# Substitutions in a minibinder against UPF0102 protein BLM37_03420

The target was UPF0102 protein BLM37_03420, from unclassified Candidatus Gracilibacteria.

Target sequence: MANISKNIGDVGEDIAARFLESKGYEILEKNFRVRGGEIDLIAKKEEKYFFVEVKFRKNSDFSHPLELFDFRKAKPFMRTFFEYISEKNIDEDDCQIDLIGILPTESGYRIFHKKSVEIDFENLHL

Starting binder sequence: QEEEFMPKEEALEIFIERLKKYYKEAKKEGGKISEEEFQKLLDKFKYDFRNISGYDAVGIFEKFAIYLLSQ

Co-folded model of the target and the binder:
Amino acid sequence: MANISKNIGDVGEDIAARFLESKGYEILEKNFRVRGGEIDLIAKKEEKYFFVEVKFRKNSDFSHPLELFDFRKAKPFMRTFFEYISEKNIDEDDCQIDLIGILPTESGYRIFHKKSVEIDFENLHL
Amino acid sequence: QEEEFMPKEEALEIFIERLKKYYKEAKKEGGKISEEEFQKLLDKFKYDFRNISGYDAVGIFEKFAIYLLSQ
Repeated sequence: MANISKNIGDVGEDIAARFLESKGYEILEKNFRVRGGEIDLIAKKEEKYFFVEVKFRKNSDFSHPLELFDFRKAKPFMRTFFEYISEKNIDEDDCQIDLIGILPTESGYRIFHKKSVEIDFENLHL
Repeated sequence: QEEEFMPKEEALEIFIERLKKYYKEAKKEGGKISEEEFQKLLDKFKYDFRNISGYDAVGIFEKFAIYLLSQ
């Protein structure tokens, strides 16, 4: 049986990627995966690398589009981040972690881009 | 923090391109997509788009689906 239905949720990431491209970003990866983690989008602009979590809301139960990272996702996200920059020999000082929130409206989508989000590392054991 | 707006027409293009990608991937894995399986995918996209945008693109999705199944 084909896995067609498992990929339908990727539209939020496609919207975020189009938005970033319109702002001059180059999309390097969508759904980059390692053992134990994944990152929704990896992008580059100038000499800087952006590691992006995408939050796609379908209706009005969305109370805050730019909420902090879910603690349960922070550890897999950071594991994936460190593996990627190690593999590509990227300097951590050239990296930024961002959040993109997408909220539907009657006439389209509102897209929120929160730059340089902080991740609570107190309970991470890498 | 930055905020922008994506119009319905651009969003519809993104939904259609994703549908094309799914169809090509299923076809590449060796089996024909059954009409029932493709109809489920199409219904999912129509549901997602209608609930999100309020833009009635159902006819466009169905026209495109008929085109794909005729290939």

Every structure and binding effect described here was predicted by computation, and none was measured.

Variant 1. Changing the binder's E to V at position 4, F to Y at position 5 and D to E at position 48 gave a design predicted to bind much more weakly than the start, which remained the baseline. Loop residue E4 had formed a salt bridge with target K23, which valine cannot do, while F5 had rested against target S107, G108 and Y109. No reliable pose emerged to show which substitution mattered.

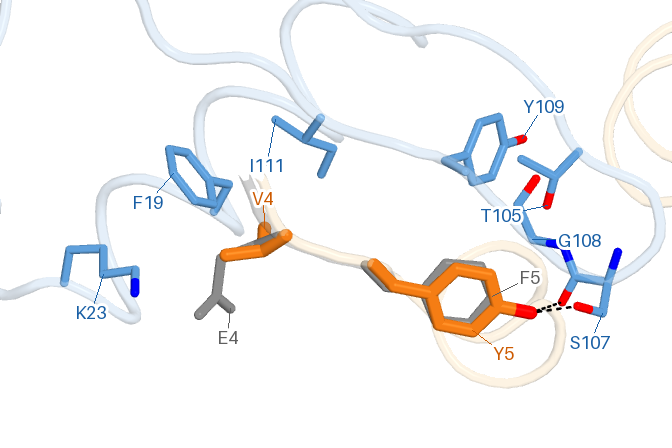
E to V at position 4 and F to Y at position 5 near target F19, K23 and Y109, with old side chains gray, new ones orange and target residues blue. Dashes in these pictures mark polar contacts in a single prediction; the text counts only contacts that most of the models share.

Variant 2. With E to N at position 13 and A to L at position 26, the binder was predicted to bind more weakly. In its first helix, E13 had only grazed target R18 and A26 had made no lasting contact, so the contacts left the loss unexplained. The variant's placement was uncertain.

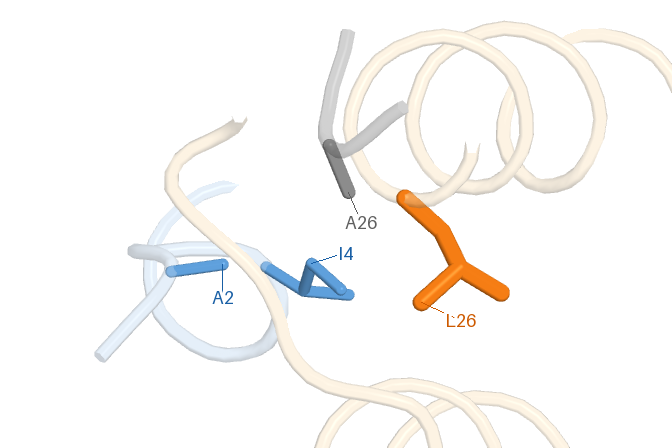
A to L at position 26, laid onto the baseline's pose, with target A2 and I4.

Variant 3. A lone substitution, E to W at position 10, made predicted binding far weaker. Binder E10 had reached from the first helix to form a salt bridge with target R18, and the variant could not be placed reliably. Lost charge, added bulk or both probably accounted for this.

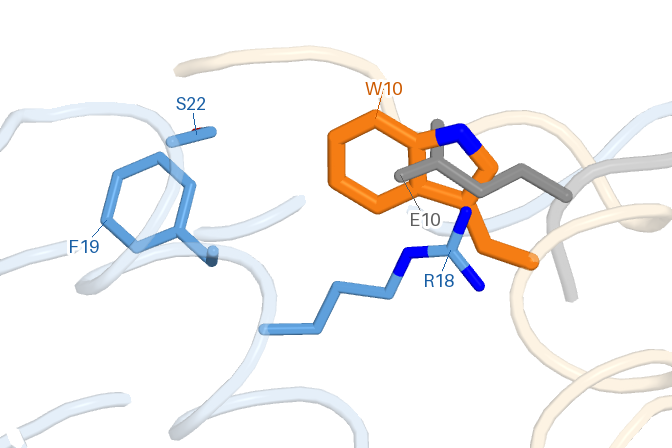
E to W at position 10, with target R18, F19 and S22.

Variant 4. The design with F to L at position 5 and Y to S at position 55 was predicted to bind more tightly and became the baseline. On the binder's strand, leucine kept contact with target G108 and Y109 but left S107, while position 55 had no stable contact before or after. The pose moved, bringing binder F15 against target I15, and binder D48 and F49 to target V11. This reseating may have supplied the gain.

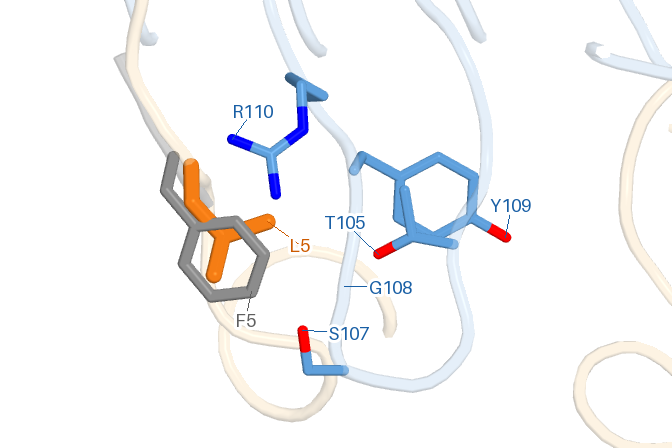
F to L at position 5, with target S107, G108 and Y109.

Variant 5. Substituting A to M at position 11 and R to Y at position 50 weakened predicted binding greatly. Binder A11 had sat against target Y109, perhaps leaving no room for methionine, and tyrosine could not replace the salt bridge from binder R50 to target D10. No dependable pose was found, and either change could have been responsible.

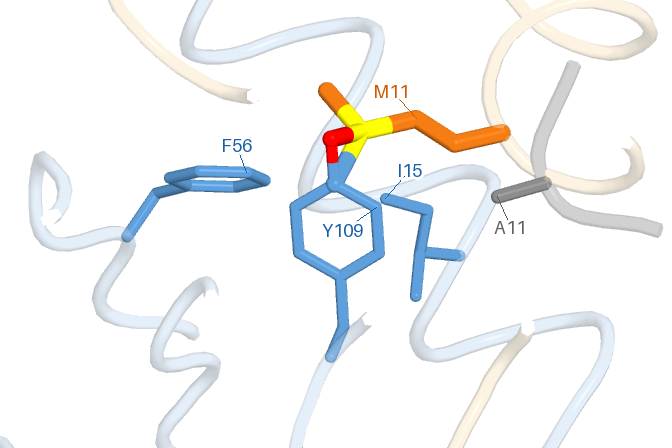
A to M at position 11, with target I15, F56 and Y109.

Variant 6. After R to K at position 18 and N to H at position 51, the design was predicted to bind about as tightly, and the baseline stood. Lysine lost arginine's hydrogen bonds to the backbone of target G9 and D10 but kept the salt bridge with D14, suggesting that charge mattered more. Histidine retained asparagine's contact with target F56, though not with K58.

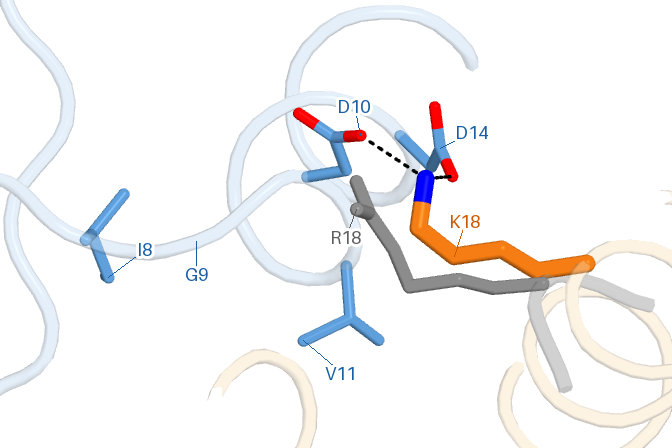
R to K at position 18, with target G9, D10, V11 and D14.

Variant 7. Combining E to Y at position 4, F to I at position 15 and R to H at position 18 produced a design predicted to bind more weakly. The salt bridge to target K23 vanished, and the one to target D14 became a hydrogen bond. Where phenylalanine had covered target V11, I15 and Y109, the smaller isoleucine scarcely reached V11 and Y109. The pose also moved, and any of these changes may have contributed.

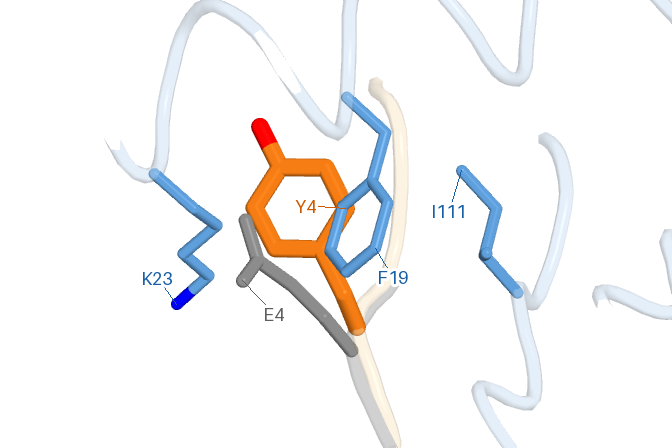
E to Y at position 4, with target F19, K23 and I111.

Variant 8. A binder carrying E to P at position 2, E to N at position 4 and Y to N at position 22 was predicted to bind more tightly, and became the baseline. Proline gave up contacts with target H113 and K115. Binder N4 lost the salt bridge to target K23, but kept the contact with F19 and the backbone hydrogen bond to I111. Position 22 exchanged packing against target I8 for a hydrogen bond to N7. In the altered pose, binder E13 paired with target R18 and binder R18 with target D10, so polar gains along the first helix may have outweighed the loop's losses.

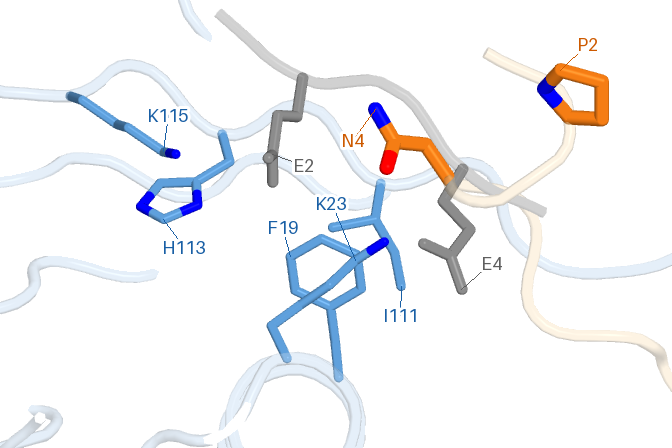
E to N at position 4 and E to P at position 2, with target F19, K23, I111, H113 and K115.

Variant 9. Predicted binding fell sharply with N to Y at position 4 and I to M at position 14. Tyrosine added packing against target I111, and methionine met target D14, I15 and R18 just as isoleucine had. The contacts offered no explanation for the drop.

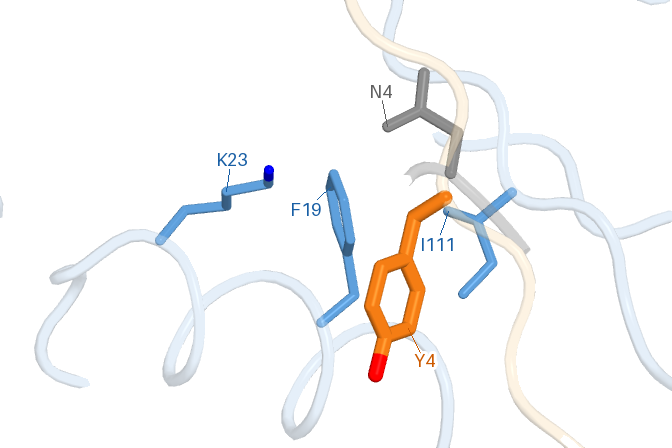
N to Y at position 4, with target F19, K23 and I111.

Variant 10. With M to L at position 6 and I to K at position 14, the design was predicted to bind far more weakly. Both original side chains had lain against target I15 and R18, and the variant had no trustworthy pose. Branched leucine may have fitted poorly, or lysine's charge may have been unwelcome beside a hydrophobic residue and an arginine.

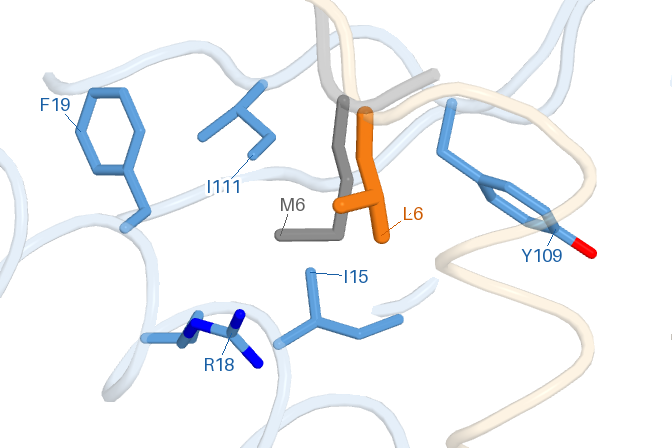
M to L at position 6, with target I15, R18 and Y109.

Variant 11. The substitutions M to Q at position 6 and E to Y at position 62 gave much weaker predicted binding. Glutamine put a polar amide where methionine had covered target I15. In the binder's third helix, E62 had touched target I4 and I8 and formed a salt bridge with K58, which tyrosine could not preserve. The new pose was unresolved, and either loss was a plausible cause.

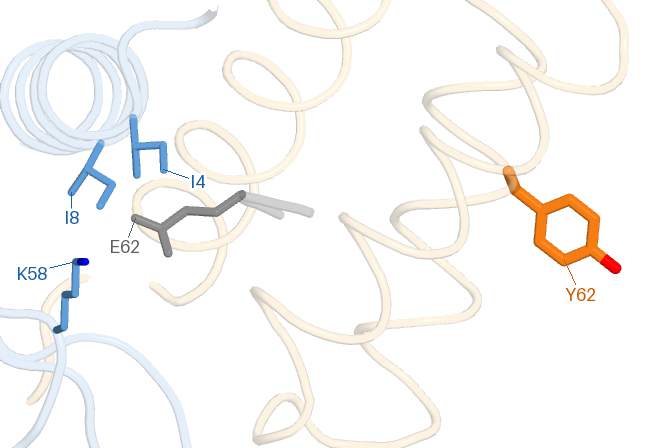
E to Y at position 62, laid onto the baseline's pose, with target I4, I8 and K58.

Variant 12. Changing M to G at position 6 and E to I at position 13 left a design predicted to bind much more weakly. Glycine removed the side chain covering target I15 and may have loosened the binder's strand, while isoleucine removed a charge paired with target R18. No reliable pose resulted. Binder M6 appeared important, though these substitutions of it all came with another change.

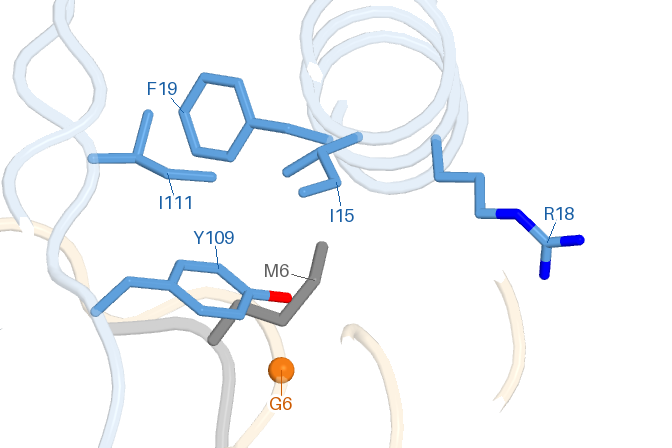
M to G at position 6, with target I15, R18 and Y109.

Variant 13. With only A to V at position 65, the binder was predicted to bind more tightly and became the baseline. Alanine, in the third helix, had hardly reached target N7, whereas valine settled against both I4 and N7. Its two extra methyl groups probably filled a gap. Binder I14 also gained contact with target V11.

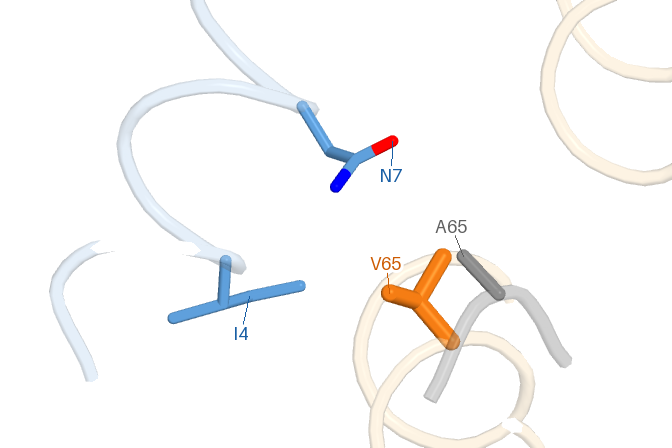
A to V at position 65, with target I4 and N7.

Variant 14. The pairing of E to Y at position 13 and I to L at position 14 weakened predicted binding. Tyrosine merely brushed target R18, where glutamate had formed a salt bridge. Leucine kept contact with target D14, I15 and R18 but lost V11. The cost may have come from charge, shape or both.

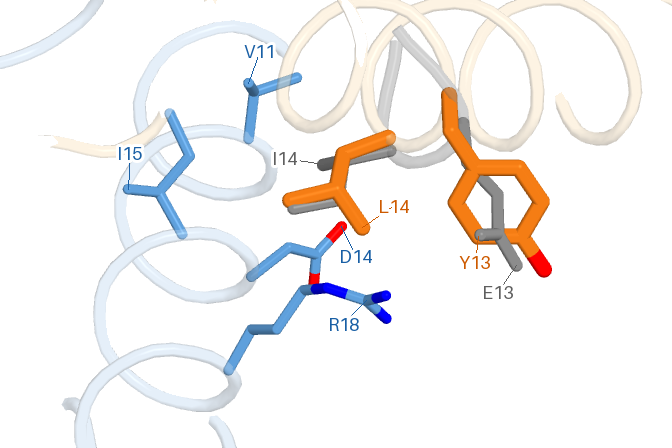
I to L at position 14 and E to Y at position 13, with target V11, D14, I15 and R18.

Variant 15. Given G to I at position 54 and L to Y at position 69, the design was predicted to bind more tightly and became the baseline. Both positions lay in the binder's third helix. Glycine's backbone hydrogen bonds to target T105 and Y109 gave way to isoleucine packing against P104, G108 and Y109. Tyrosine lay against target M1 and A2, where leucine had met N3. Broader nonpolar contact at either site may have helped.

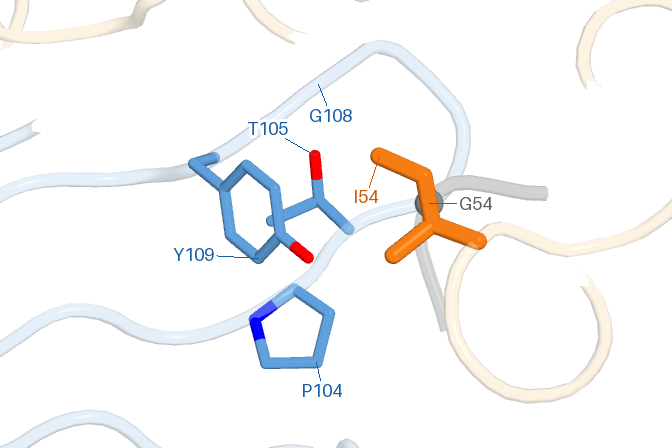
G to I at position 54, with target P104, T105, G108 and Y109.

Variant 16. Predicted binding was essentially unchanged by E to K at position 13 and V to I at position 65, so the baseline was kept. Lysine lost the salt bridge to target R18. Isoleucine reached target I4 and N7, whereas valine by then touched only I4. The effects may have cancelled, or both may have been small.

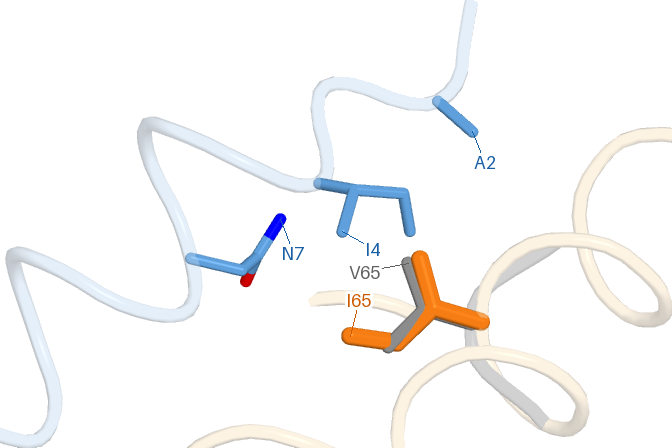
V to I at position 65, with target A2, I4 and N7.

The best design was variant 15, which also carried the substitutions of variants 4, 8 and 13. It was predicted to bind much more tightly than the start, with a confidently modelled interface.

Final binder sequence: QPENLMPKEEALEIFIERLKKNYKEAKKEGGKISEEEFQKLLDKFKYDFRNISISDAVGIFEKFVIYLYSQ

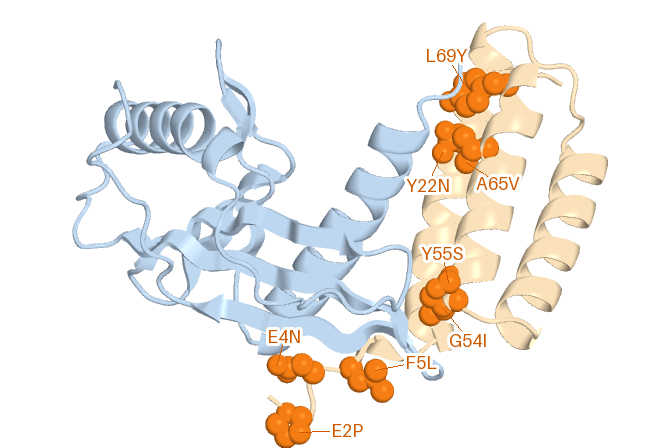
The whole final complex, with the target pale blue, the binder pale orange and side chains that differ from the start as orange spheres.

The predictions favored a binder whose backbone hydrogen-bonded to target I111, Y109 and S107, with nonpolar M6, A11, I14 and F15 together covering target V11, I15 and Y109. Around these they favored complementary charges: glutamate at position 10, and less clearly 13, for target R18, a positive side chain at 18 for target D14, and glutamate at 62 for target K58. A branched hydrophobic residue at 65 suited target I4, and valine there was the only gain traced to a single substitution. Binder L5, I54 and Y69 for packing, and N4 and N22 for hydrogen bonding, were favored only in combinations.

The predictions argued most directly against replacing binder E10 with tryptophan. On the less certain evidence of combined substitutions, they also favored keeping binder M6, I14 and F15, leaving position 11 small and avoiding valine or tyrosine at position 4.